# Fitting a nanobody to the helices of a MerR family regulator

An exposed helix is an awkward surface to recognize. Its backbone hydrogen bonds are largely satisfied internally, so a partner must fit among the side chains, covering nonpolar ones without leaving polar ones buried and unpaired. Here a bacterial MerR family transcriptional regulator posed that problem for a nanobody.

Target sequence: MSNDSVKNQPESKTDSQNTAPADDAGVYVISVAAEISGMHPQTLRQYDKLGLVSPSRTEGRNRRYSLRDIALLRAVQKLVGEGINHAGIKRIIELESAMANLSVEVAQLRIEVDALLKENPPKGLATRRKGEVIVYKQEK

Starting nanobody: EVQLVESGGGLVQTGDSLRLSCAASGSDVSINIMAWFRQAPGKQRELVARVLLFFPPYYADFAKVRFTISRDTAKQTVYLQMSSLRPEDTAVYYCAVGDYTNLYWGQGTQVTVSS

Folding the sequences together gives this model.
Amino acid sequence: MSNDSVKNQPESKTDSQNTAPADDAGVYVISVAAEISGMHPQTLRQYDKLGLVSPSRTEGRNRRYSLRDIALLRAVQKLVGEGINHAGIKRIIELESAMANLSVEVAQLRIEVDALLKENPPKGLATRRKGEVIVYKQEK
Amino acid sequence: EVQLVESGGGLVQTGDSLRLSCAASGSDVSINIMAWFRQAPGKQRELVARVLLFFPPYYADFAKVRFTISRDTAKQTVYLQMSSLRPEDTAVYYCAVGDYTNLYWGQGTQVTVSS
């Protein structure tokens, strides 16, 4: 019975097997997530309560962990093993995201600058290297 | 020095799925960020998604539902799973990897989605 006869059928097992959900889709119950991450379920509950790793919930009760949540659990556990308290870990996560956003923005700006320079090559600036920095101080 | 090899692009039809891969080699530099960008004809290069070493990925709004980024740190490889492809997804897809101060770019792989 191929695809044509199942137009109104609820979601099939084939979809769950072949369609890996997005990394943020909550598919693992707490016992499985704990086993995969090598942690006790109570630790996962504690991390949720502290806001370090907050999984989605079904029908307001059952925690469902995504692959992303499990990766974050492992990262948190590594930082705890380095002696960093939970408040410090939360701040590290925030800083990593901010640094990544800035790095991407810088990369996009560099592309834009390169494109503009190709349209308007500087005639009088026979500067050779970016390290000359004079460009940064008064060029504009 | 980081060398990037992108693969997985090609011609597909609307509604199809496609998985892009980008492997980094020669990397004695720390790789914290792996990302996919795309550039459609006549448009500026735009971020699709990026993933950090341990922390959750970020997606552009157009990618949040249909695309999934992942990385395999042991292989130094980043993937982009694209689902429900549309003609407006037609672009050259570029892999970018690096640390917080420098990103290195791949040469790009063409994705073409026909009606």

All structures and mutational effects came from computation, not from experiment. Residues are numbered sequentially along each chain, without an antibody numbering scheme. Each candidate was compared with the parent sequence, the best design at that point.

## L52I + L53R

The first candidate replaced two CDR2 leucines, whose contacts were unknown because the starting nanobody could not be placed reliably. Predicted binding improved, and this became the parent sequence. Ile52 rested against target Ala100, while Arg53 grazed target Arg68. Their contributions could not be separated.

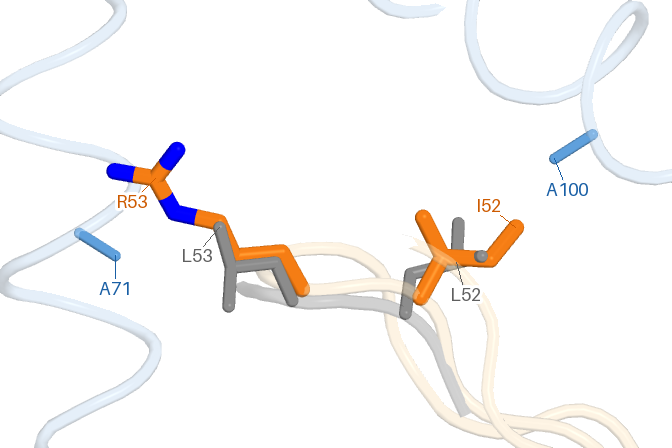
L52I + L53R near target Ala71 and Ala100, with the old binder overlaid on the new pose, old side chains gray, new ones orange and target residues blue. These views use one predicted model apiece and draw its polar contacts as dashes; the text counts only contacts that most of the models share.

## R50G

Binder Arg50, which hydrogen-bonded to target Asn101 and lay against Val104, was mutated to glycine. Predicted binding was greatly reduced, and no dependable pose remained. Removing the side chain probably cost both a polar anchor and nonpolar cover.

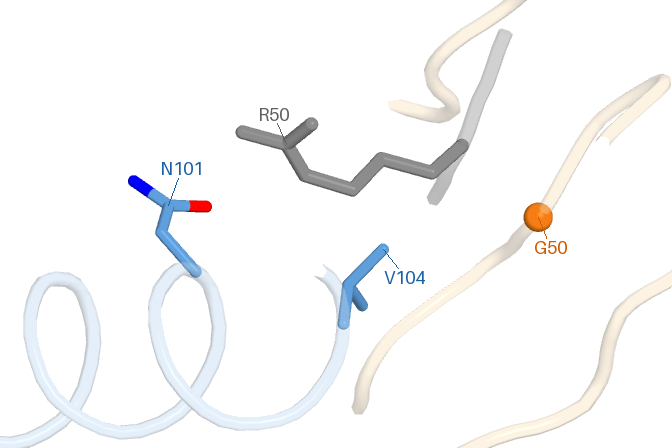
R50G beside target Asn101 and Val104.

## R53N + F54R + Y100W

In the parent sequence, Arg53 brushed target Arg68, and Phe54 covered target Leu72 and Ala75, with a backbone hydrogen bond to Arg68. Tyr100 in CDR3 met target Met99, Ala100 and Ser103. Mutating all three sharply reduced predicted binding and left the pose uncertain. A charge on the nonpolar patch beneath position 54 was one plausible cause.

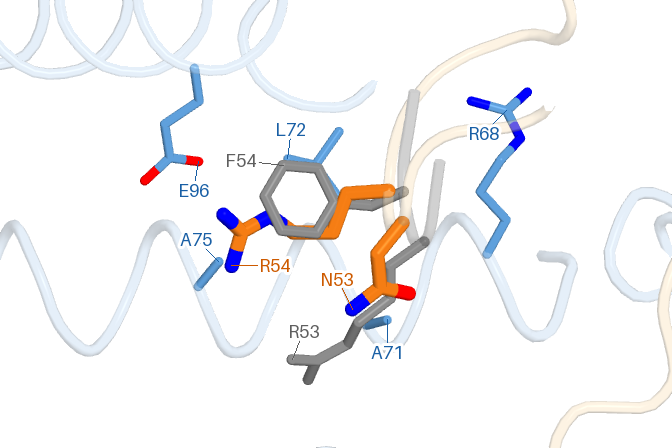
R53N and F54R overlaid on the parent pose, near target Arg68, Leu72, Ala75 and Glu96.

## I52V

This mutation trimmed one carbon from Ile52, which touched target Ala100. Predicted binding was essentially unchanged, so isoleucine stayed. Valine still reached Ala100, suggesting that the extra carbon was dispensable.

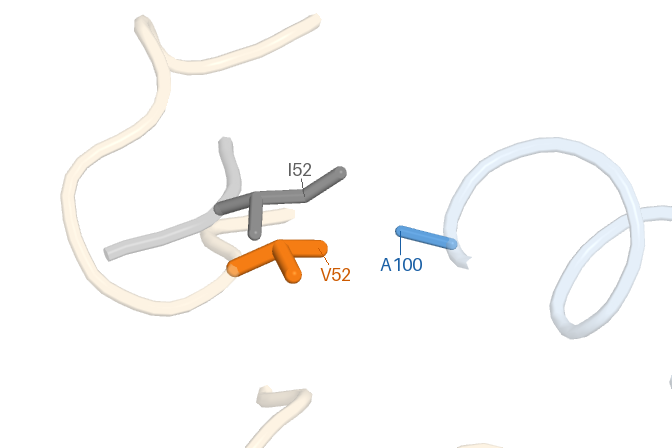
I52V beside target Ala100.

## I52L + F55I + Y100F

Ile52 sat on target Ala100, Phe55 spanned target Ile93, Glu96 and Ser97, and Tyr100 covered target Met99 and Ala100. With all three replaced, predicted binding was reduced. The nanobody shifted: Leu52 and Phe100 reached target Glu96, but Arg50 left target Val104 and Phe54 lost its backbone bond to target Arg68. Altered side-chain branching may have reseated CDR2.

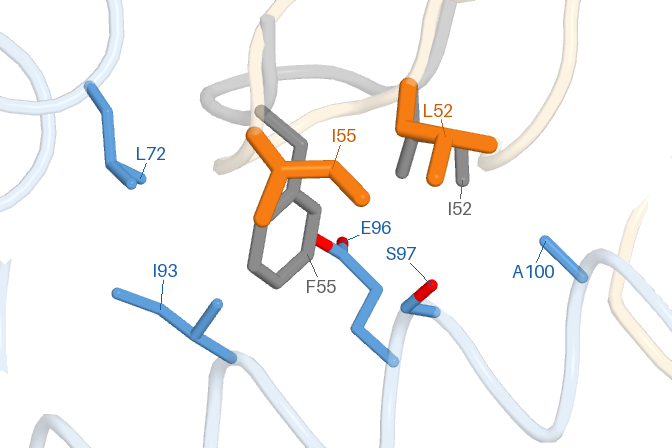
I52L and F55I near target Ile93, Glu96, Ser97 and Ala100, with the old binder overlaid on the new pose.

## I52T

Ile52, still against target Ala100, was next exchanged for threonine. The mutation reduced predicted binding, and no reliable placement emerged. Threonine resembles the tolerated valine but has a hydroxyl in place of a methyl, so polarity against the alanine was the likely fault.

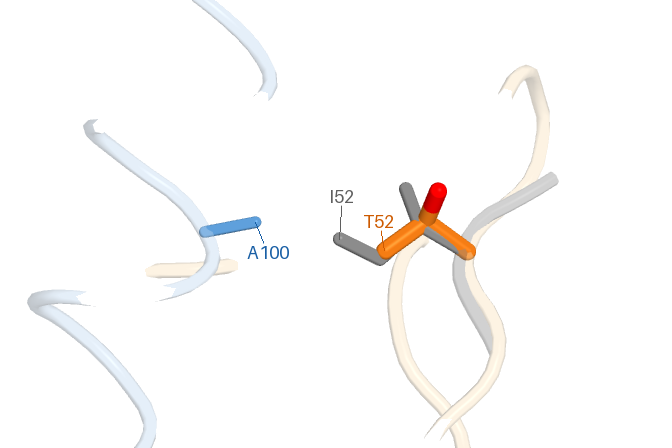
I52T overlaid on the parent pose beside target Ala100.

## N32V + Y58N

Neither Asn32 in CDR1 nor Tyr58 in CDR2 touched the target consistently. Replacing them left predicted binding about the same, and the parent sequence was retained. The new residues also lacked lasting contacts, which probably explained the indifference.

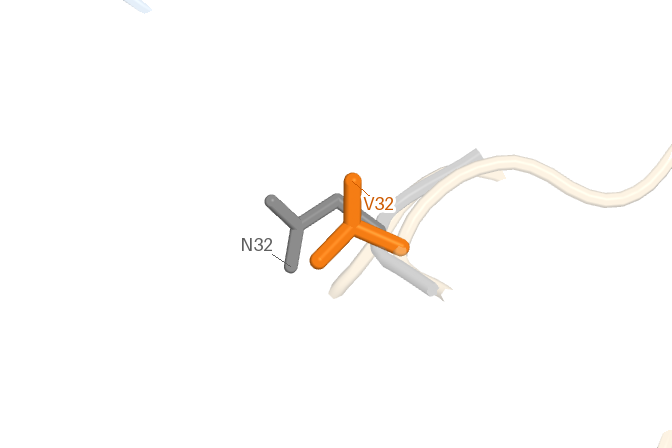
N32V, with no target residue near enough to be drawn.

## Y100H

Histidine replaced Tyr100, which lay over target Met99 and Ala100 and made a backbone hydrogen bond to Ser103. There was no appreciable change in predicted binding, and tyrosine was kept. His100 preserved only the Met99 contact, implying that the other two mattered little.

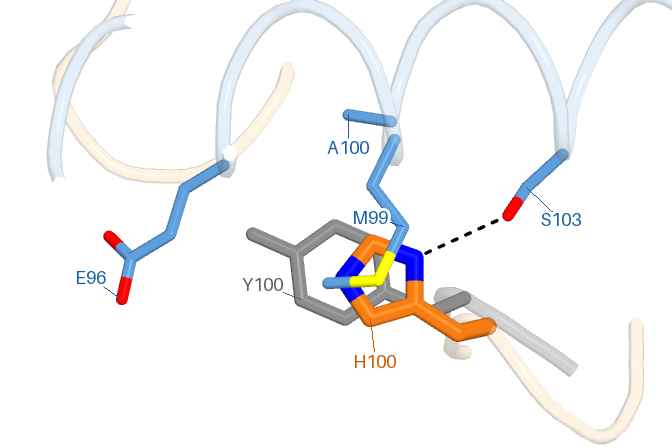
Y100H among target Glu96, Met99, Ala100 and Ser103.

## N32V + F55R + Y58N

The mutations at the two noncontacting positions returned, joined by arginine in place of Phe55, whose ring lay across target Ile93, Glu96 and Ser97. Predicted binding was greatly improved, and all three were carried forward.

Arg55 hydrogen-bonded to target Ser97, Val32 skimmed target Ala100, and Asn58 made no steady contact. Binder Phe37, Ile52 and Pro56 gained contacts with target Ile111, Asn101 and Arg68, respectively, although two backbone hydrogen bonds disappeared. Because N32V + Y58N had been neutral, F55R probably supplied the gain. A flexible hydrogen-bond donor may have suited the serine hydroxyl better than a phenyl ring did.

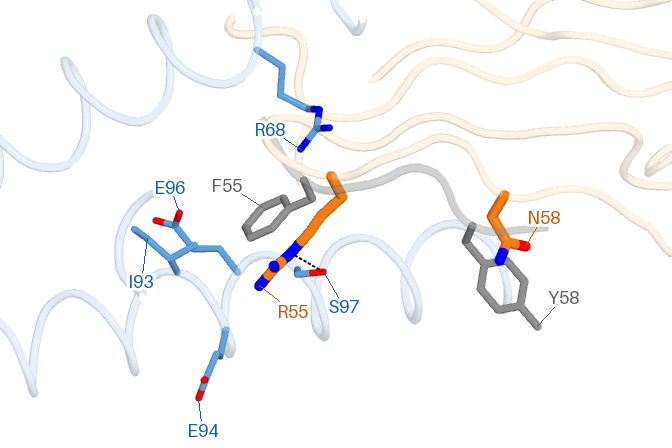
F55R and Y58N with target Arg68, Ile93, Glu94, Glu96 and Ser97.

## F54K + R55N + P57G

Within CDR2, Phe54 now covered target Ala71, Leu72 and Ala75, Arg55 engaged target Ser97, and Pro57 touched target Asp24. Substituting all three greatly reduced predicted binding, leaving no trustworthy pose. Charge on a nonpolar patch, a shorter donor and a looser backbone could each have contributed.

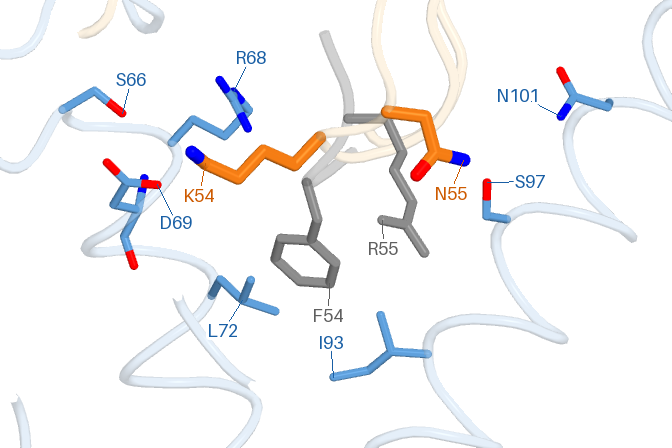
F54K and R55N overlaid on the parent pose, near target Arg68, Leu72, Ile93 and Ser97.

## F54M + R55L

This candidate put methionine where Phe54 met the target's Leu72 patch and leucine where Arg55 bonded to target Ser97. A large reduction in predicted binding followed. In a shifted pose, Met54 moved to target Leu79 and Leu55 to target Ile93, and the serine hydrogen bond was gone. Hydrophobicity alone apparently could not replace the pairing of ring and donor.

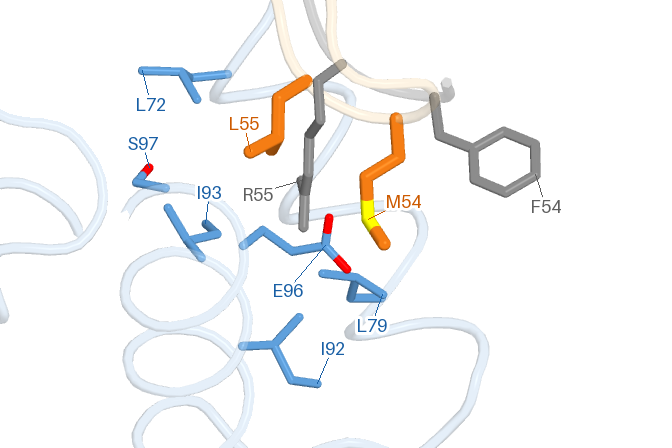
F54M + R55L near target Leu72, Leu79, Ile93 and Ser97, with the old binder overlaid on the new pose.

## R50Q + F54N

Amides replaced Arg50, the partner of target Asn101 and Val104, and Phe54, which covered the Leu72 patch. Predicted binding was strongly reduced. The nanobody moved, leaving Gln50 with glancing contacts and Asn54 with none that persisted. A new salt bridge from Arg53 to target Glu96 seemingly could not compensate.

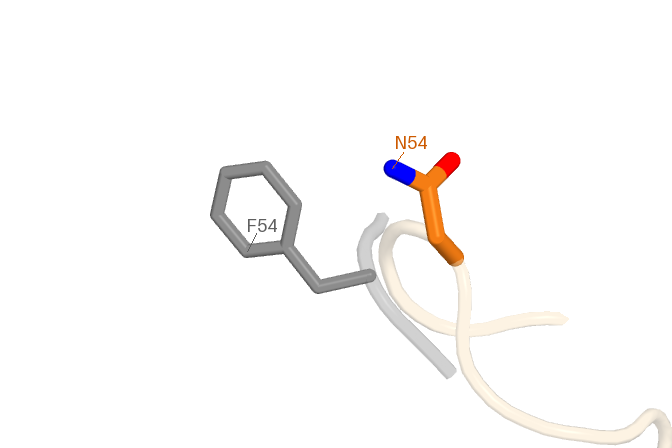
F54N, with the old binder overlaid on the new pose and no target residue near enough to be drawn.

## I33V

Ile33 in CDR1, seated against target Ala100 and Val104, was shortened to valine. This improved predicted binding, giving a new parent sequence. Val33 only brushed target Ser103 and Val104, while Arg53 formed a salt bridge with target Glu96. The smaller residue may have let CDR2 settle more favorably, since its own contacts did not explain the gain.

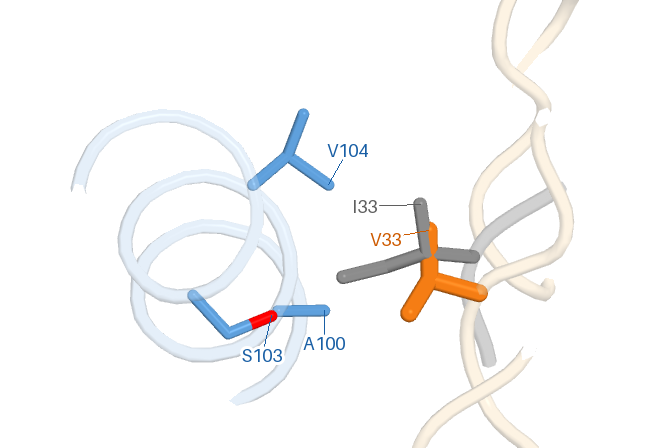
I33V beside target Ala100, Ser103 and Val104.

## F54L + R55H + Y100F

Phe54 now reached target Ile93 as well as the Leu72 patch, Arg55 held target Ser97, and Tyr100 lay over target Glu96, Met99 and Ala100. The triple mutation greatly reduced predicted binding, and the complex could not be modelled with confidence. Leucine may have underfilled the patch, or histidine fallen short of the serine, but no single cause was isolated.

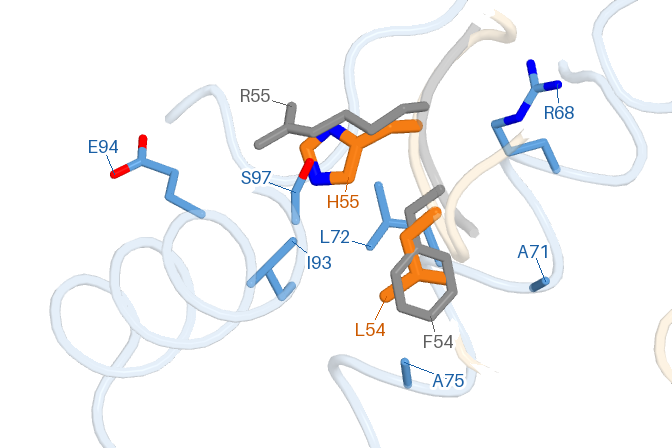
F54L and R55H with target Ala71, Leu72, Ala75, Ile93 and Ser97.

## P56A + L103V

Smaller residues replaced Pro56, against target Arg68, and Leu103 of CDR3, against target Ala107. Predicted binding remained about the same, and neither mutation was kept. Ala56 scarcely reached Arg68, while Val103 touched target Ser103 and Ala107. Contacts gained and lost elsewhere perhaps balanced out.

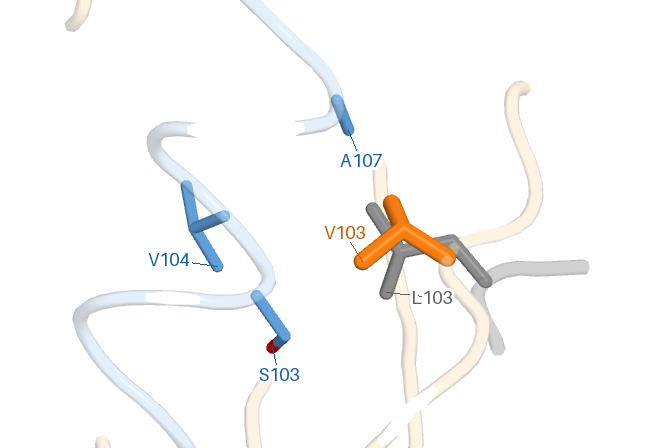
L103V beside target Ser103, Val104 and Ala107.

## What the target asks of a binder

The best design carried N32V + I33V + L52I + L53R + F55R + Y58N. Its predicted binding was greatly improved over the start, with moderate confidence in the modelled interface.

Final nanobody: EVQLVESGGGLVQTGDSLRLSCAASGSDVSIVVMAWFRQAPGKQRELVARVIRFRPPNYADFAKVRFTISRDTAKQTVYLQMSSLRPEDTAVYYCAVGDYTNLYWGQGTQVTVSS

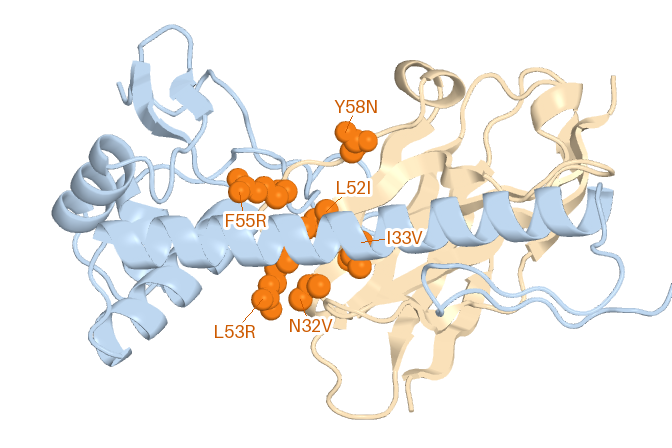
The final complex, with the target pale blue, the binder pale orange and side chains that differ from the start as orange spheres.

The predictions favored a CDR2 that interleaved polar and nonpolar side chains: Arg50 for target Asn101, isoleucine or valine at 52 for target Ala100, Arg53 for target Glu96, Phe54 for the patch around target Leu72, and Arg55 for target Ser97. Support for Arg53 and Phe54 came only from combined mutations and modelled contacts. In CDR1, valine was preferred to isoleucine at 33, while CDR3 tolerated histidine at 100 and valine at 103.

Unmutated framework residues extended the interface, with Phe37, Gln44, Arg45 and Leu47 along target Val104 to Ala115, and Arg71 paired with target Asp23 and Asp24.

The predictions argued against removing Arg50, making position 52 polar, or giving up the combination of Phe54 and Arg55. Every candidate lacking that phenylalanine had greatly reduced predicted binding.